Student: How does a minibinder grip a site that mixes acidic patches, arginines and exposed nonpolar side chains? The target is a NUDIX domain-containing protein from Streptomyces.

Target sequence: MNTVAVGASAGALVTDEQGRVLLVKPTYKAGWNFPGGRIDVGENPSAACARELREELGLELAVGELMVHAWVLLPDGRAHVYYVFDAGVLAAVRCEAIVLPVDELSEHRFMKPDDIGPDVLPAPACGLWQATLKARTTRRPCYIEEIDLRGER

Starting binder: MTRRERGEAELERLRRELVRLMRAAPEILERALGVDPGDVLSDFGWSPRSLRRSIRRARRAIRRARRR

Structure prediction before any mutation:
């Protein structure tokens, strides 16, 4: 095949009533991440997002508008496409109802936006977060191509 | 062994199994999974759950192809 082939993932912006952002910590790699994961064959990105929220948080959440669409260049020269959706504000009783698959996610945390930096979210998640902040400010989805991991080997 | 080391080892074990299946039946699995071998070899975006789902789909696709 002579055309580009890419993997794709969908993640969610989930906030609490204080505007803190829900992050999860995988057991199988370093750092924090948005709730989310790979899009399966036969799924739309929003459907994949909803499935991941059920699997990772034990919650049925309404997946809202697209915040970020990102073309990410990987160290091996391939690309990965990311979608970030707004999944809304989670009331306190629902925050208390979060149940993680503990063999894959060791913890979750609601973090203030100002505390979320590269030490919390390694690439590419940090870039996705910056684009999410921009989308919130402009009130428009943010398309980006600037996340380039080829120099991080 | 730490939780992190267990998680990383399980991820790698599952990735190797999917790679093995893709090498054995590449055209069947490319159609069934919607991925190519290069994407399976990539470290990005894979989780133990996503790998387990792909492995199950791969095995079903191979079984289905052998019944014809």

Tutor: It has to match each patch locally. All structures and outcomes here are computed, with nothing measured in a lab. Each variant makes swaps in the parent sequence, the best binder so far.

Student: True or false: R4K with R49V weakens predicted binding.

Tutor: True, it is predicted to weaken. Binder R49 forms salt bridges with target E52, E55, E56 and E104, while valine keeps only packing and a backbone hydrogen bond with E104. A nonpolar side chain may suit this acidic patch poorly, though R4K also loses contact with target K29.

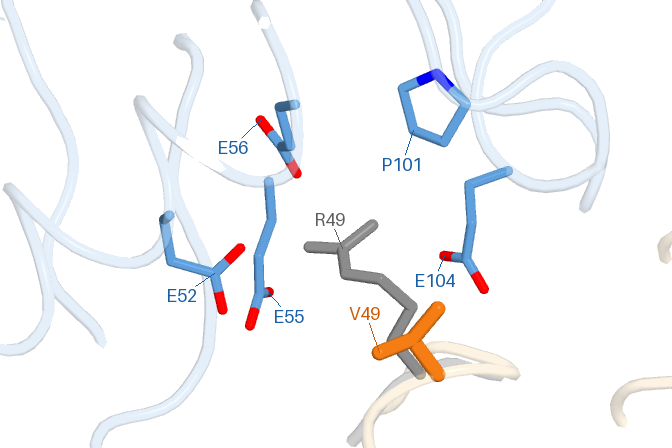
R49V, with the old side chain gray, the new one orange, and target residues including E52, E55, E56 and E104 blue. In every panel, a dashed line is a polar contact in that particular model; the text follows the consensus of the predictions, so the two can differ.

Student: What is the expected outcome of L33W with P48I?

Tutor: Much diminished binding is expected. In the parent sequence, P48 rests against target Y28 and E104, while binder L33 grazes target V41. The variant cannot be placed reliably, so no new contacts explain the drop.

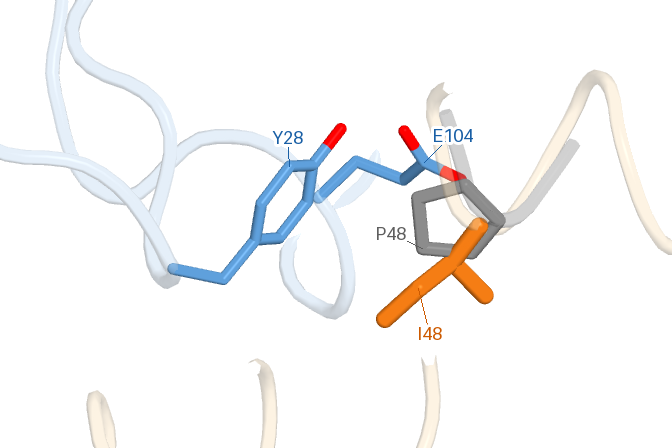
P48I beside target Y28 and E104.

Student: Is modelled binding preserved, improved or reduced following D39S with R53G?

Tutor: Reduced, in the prediction. Binder D39 loses its salt bridge to target R38, and binder R53 its bridges to target D40, E52 and E55. Removing either charge could be responsible.

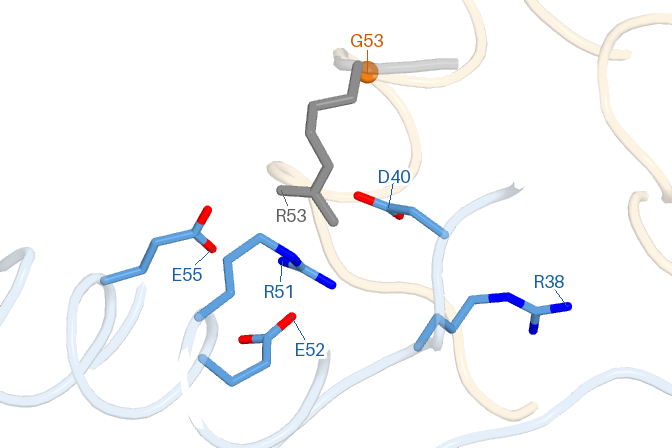
R53G near target D40, R51, E52 and E55.

Student: True or false: G7W with L33N is predicted to make a weaker binder.

Tutor: True, as modelled. The tryptophan lies against target T27, Y28 and D103, where glycine made little contact, and binder position 33 still only brushes target V41. Binder R3 loses its packing on target T27, but the contacts offer no clear explanation.

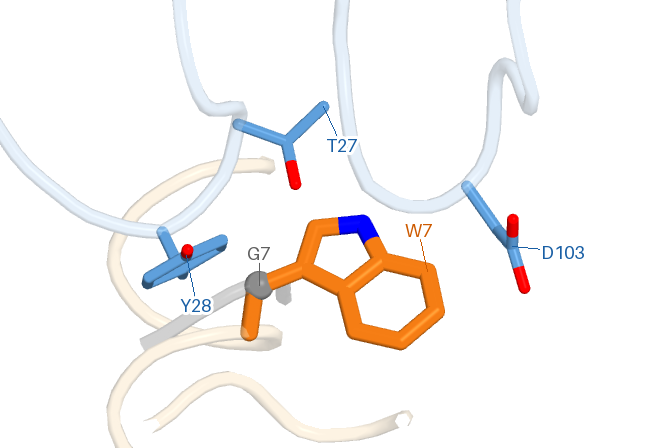
G7W with target T27, Y28 and D103.

Student: What should I expect from D39Y with R53L?

Tutor: Far weaker binding is predicted. No dependable bound structure emerges. Both swaps remove charges that pair with the target, at R38 and around D40, which plausibly costs the binder its anchoring.

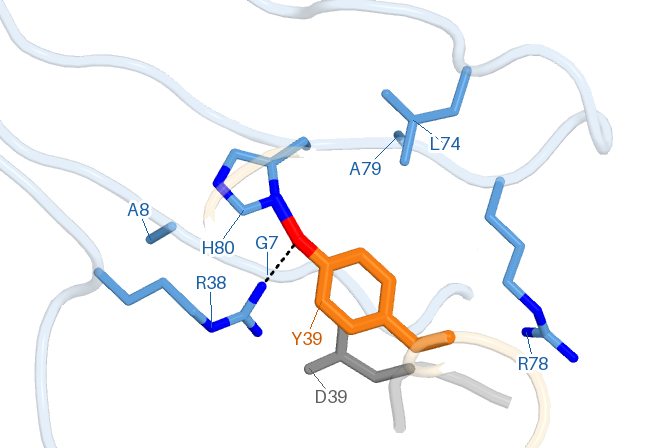
D39Y among target R38, L74, R78 and H80.

Student: Do D39E and S42N preserve, improve or reduce computed binding?

Tutor: They improve predicted binding, and both enter the parent sequence. Binder E39 keeps the bridge to target R38, while N42 hydrogen-bonds to target D76, which serine hardly reached. Binder D43 also gains contacts with target R38, L74 and H80. The longer side chains may fit better, but neither swap can be credited alone.

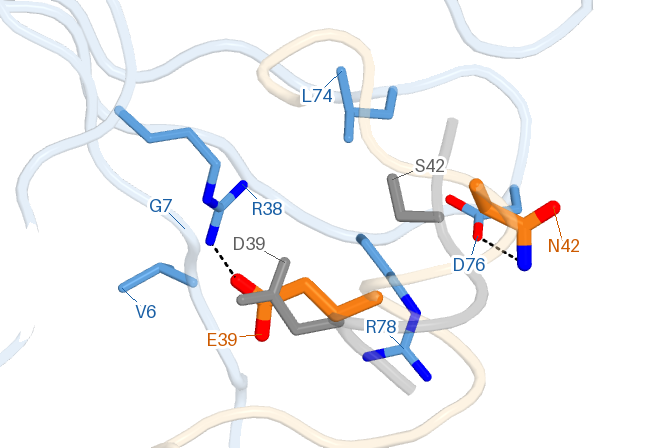
D39E and S42N with target R38, L74, D76 and R78.

Student: True or false: R3I with E39M weakens predicted binding.

Tutor: False; computed binding barely shifts, and the parent sequence stays. Isoleucine meets target T27 as arginine did. Methionine trades the bridge to target R38 for packing against target V6, which may compensate.

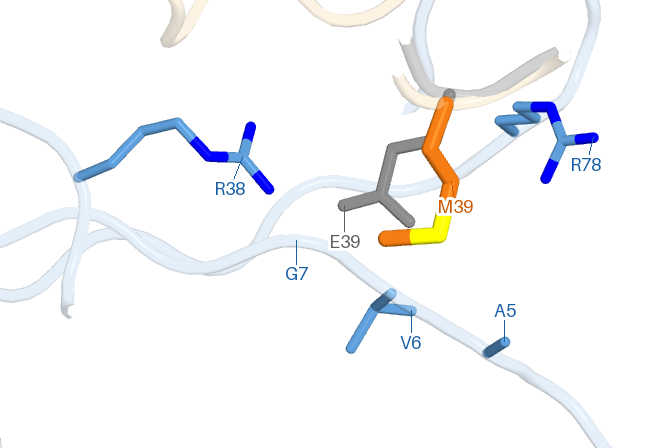
E39M near target V6, R38 and R78.

Student: What is the likely outcome of P37I with R49S?

Tutor: Binding is predicted to improve, so both carry forward. Binder position 37 has no stable target contact either way. Serine gives up arginine's salt bridges but hydrogen-bonds to target E104 through both side chain and backbone, and the binder's backbone at F44 and G45 gains bonds to target R38. A small polar residue seems sufficient at 49, though P37I may contribute indirectly.

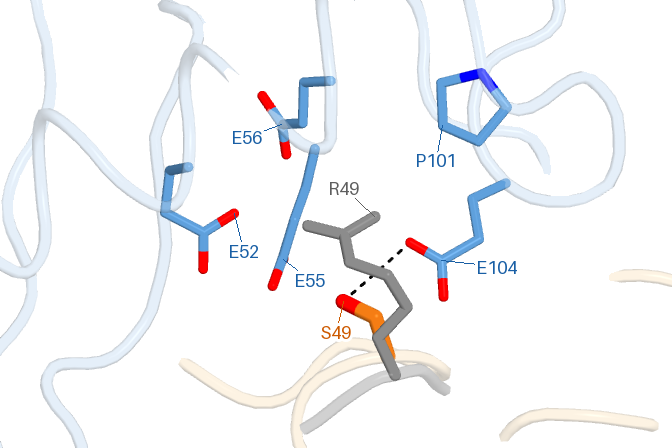
R49S with target E52, E55, E56 and E104.

Student: Is modelled binding preserved, improved or reduced after R4E with F44T?

Tutor: Reduced, by prediction. Binder F44 nestles against target L74, P75, P124 and L149, nonpolar contact that threonine largely loses. Binder position 4 exchanges packing on target K29 and A30 for a hydrogen bond to the A30 backbone. Either change could matter.

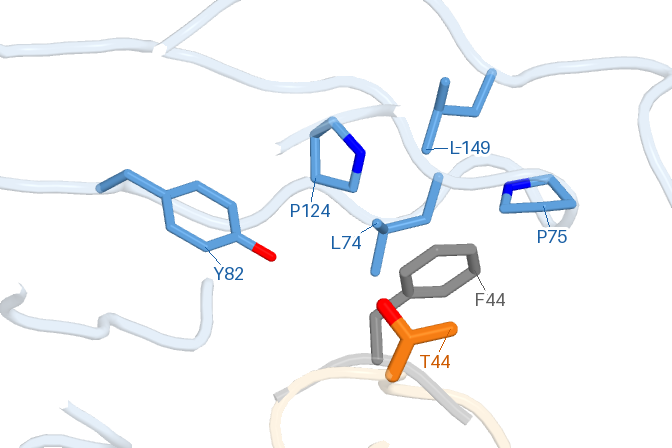
F44T beside target L74, P75, P124 and L149.

Student: True or false: R4Q with D36M is expected to give a weaker binder.

Tutor: True, and the predicted loss is large. Glutamine only skims target K29 and A30, where arginine packed. Methionine reaches target M1 but cannot replace binder D36's salt bridge to target R78, possibly an important anchor.

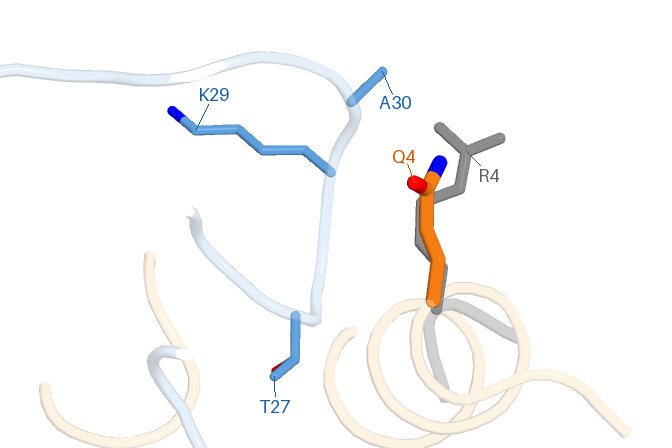
R4Q near target T27, K29 and A30.

Student: What is expected of E8Y with R53H?

Tutor: Predicted binding is greatly diminished. Histidine, shorter and mostly neutral, loses the bridges to target D40, E52 and E55. Tyrosine fails to keep binder E8's packing on target Y28, and binder R4 comes away from target K29 and A30, so two regions seem to loosen together.

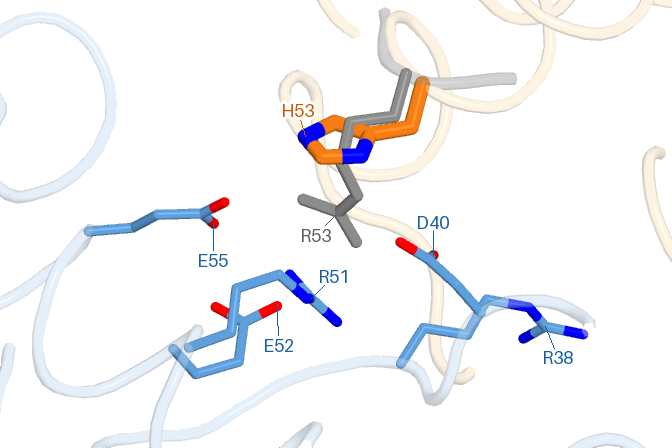
R53H with target D40, R51, E52 and E55.

Student: Do E39R and F44A leave predicted binding preserved, improved or reduced?

Tutor: Reduced, as computed. Arginine replaces the bridge to target R38 with hydrogen bonds to the target backbone at A5 and A79, but sits near target R78, which may repel it. Alanine retains only target L74 among phenylalanine's partners.

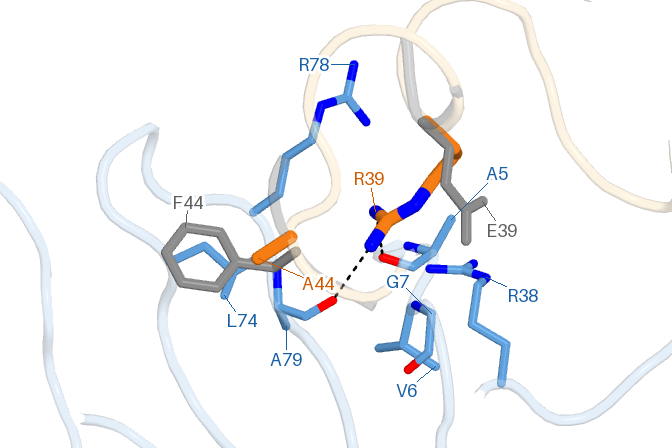
F44A and E39R among target A5, R38, L74, R78 and A79.

Student: True or false: G38E with P48V weakens predicted binding.

Tutor: True, modelled binding falls sharply. Valine keeps proline's contact with target Y28 but loses target E104, while binder position 38 still scarcely meets target R78. Proline's rigidity near the start of its helix may matter, as may glycine's flexibility; the contacts alone explain little.

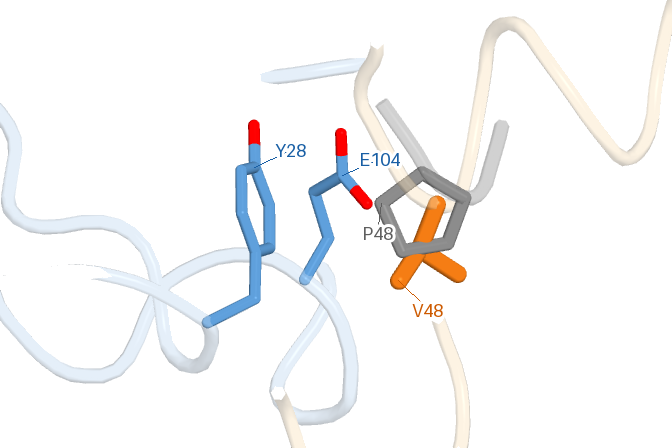
P48V beside target Y28 and E104.

Student: What outcome is expected for E8W with G38M?

Tutor: Diminished binding is predicted. Tryptophan only grazes target Y28, where glutamate packed, and methionine adds little at target R78. Binder R4 again loses target K29 and A30, suggesting that bulky rings at binder position 8 disturb the first helix.

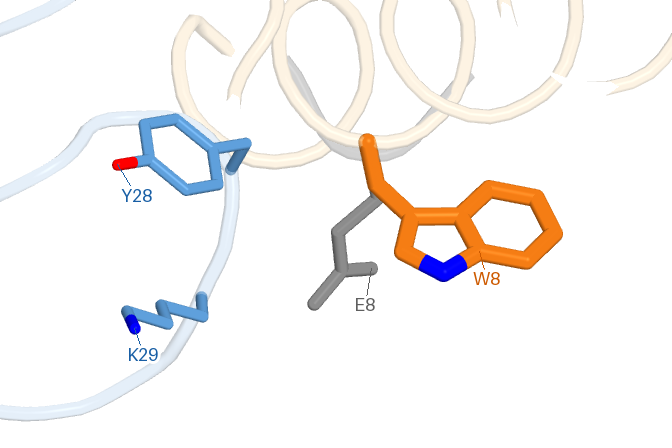
E8W near target Y28 and K29.

Student: Is computed binding preserved, improved or reduced following R4K with E39Q?

Tutor: Reduced, the prediction says. Lysine keeps target A30 but loses K29. Glutamine gives up the bridge to target R38 and contacts target V6 and R78. Since an earlier variant tolerates neutral methionine at 39, R4K may share the blame.

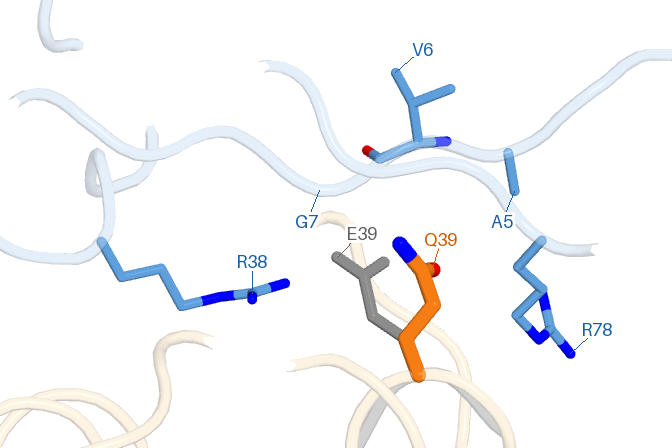
E39Q with target V6, R38 and R78.

Student: True or false: F44P with G45D is expected to make a weaker binder.

Tutor: False, it is predicted to bind more strongly, and both swaps are kept. Proline retains only target L74 from phenylalanine's contacts. Aspartate keeps glycine's backbone bond to target R38 and adds hydrogen bonds to target S9, H80 and Y82, while binder D43 regains its bridge to R38. Proline may shape the loop so that the carboxylate meets these donors, but the swaps are not tested separately.

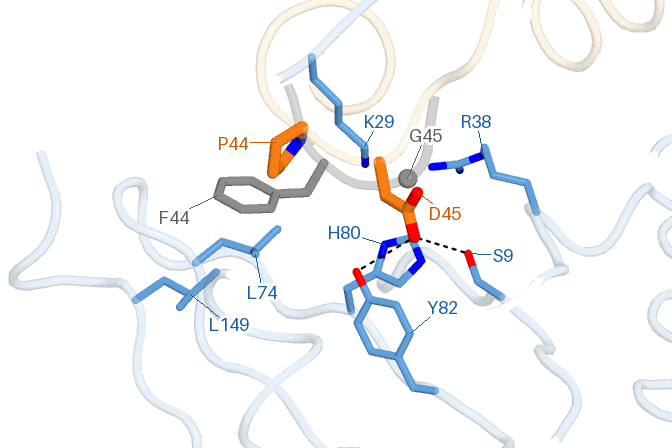
F44P and G45D with target S9, R38, L74, H80 and Y82.

Student: Which design is best overall?

Tutor: That one, predicted to bind far better than the start. It carries P37I, D39E, S42N, F44P, G45D and R49S.

Final binder: MTRRERGEAELERLRRELVRLMRAAPEILERALGVDIGEVLNDPDWSPSSLRRSIRRARRAIRRARRR

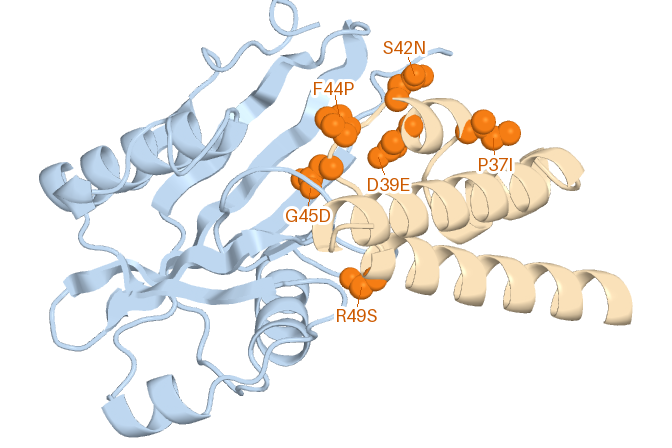
The final complex, with the target pale blue, the binder pale orange and side chains that differ from the start as orange spheres.

Student: So what does this target want from a binder?

Tutor: The swaps come in pairs, so single-position lessons are inferences. The predictions favor an acidic, polar middle segment: binder D36 facing target R78, E39 and D43 facing target R38, N42 against target D76, and D45 among target S9, H80 and Y82, preceded by P44 on target L74. They also favor binder P48 and a small hydrogen-bonding residue at 49 beside target E104, and a long, positive R53 reaching target D40, E52 and E55. On the binder's first helix, R4 covers target K29 and A30, while E8 and L11 rest on target Y28.

The predictions disfavor variants that replace binder R4, D36, P48 or R53, put bulky rings at 7 or 8, or trim F44 without adding the polar contacts next door.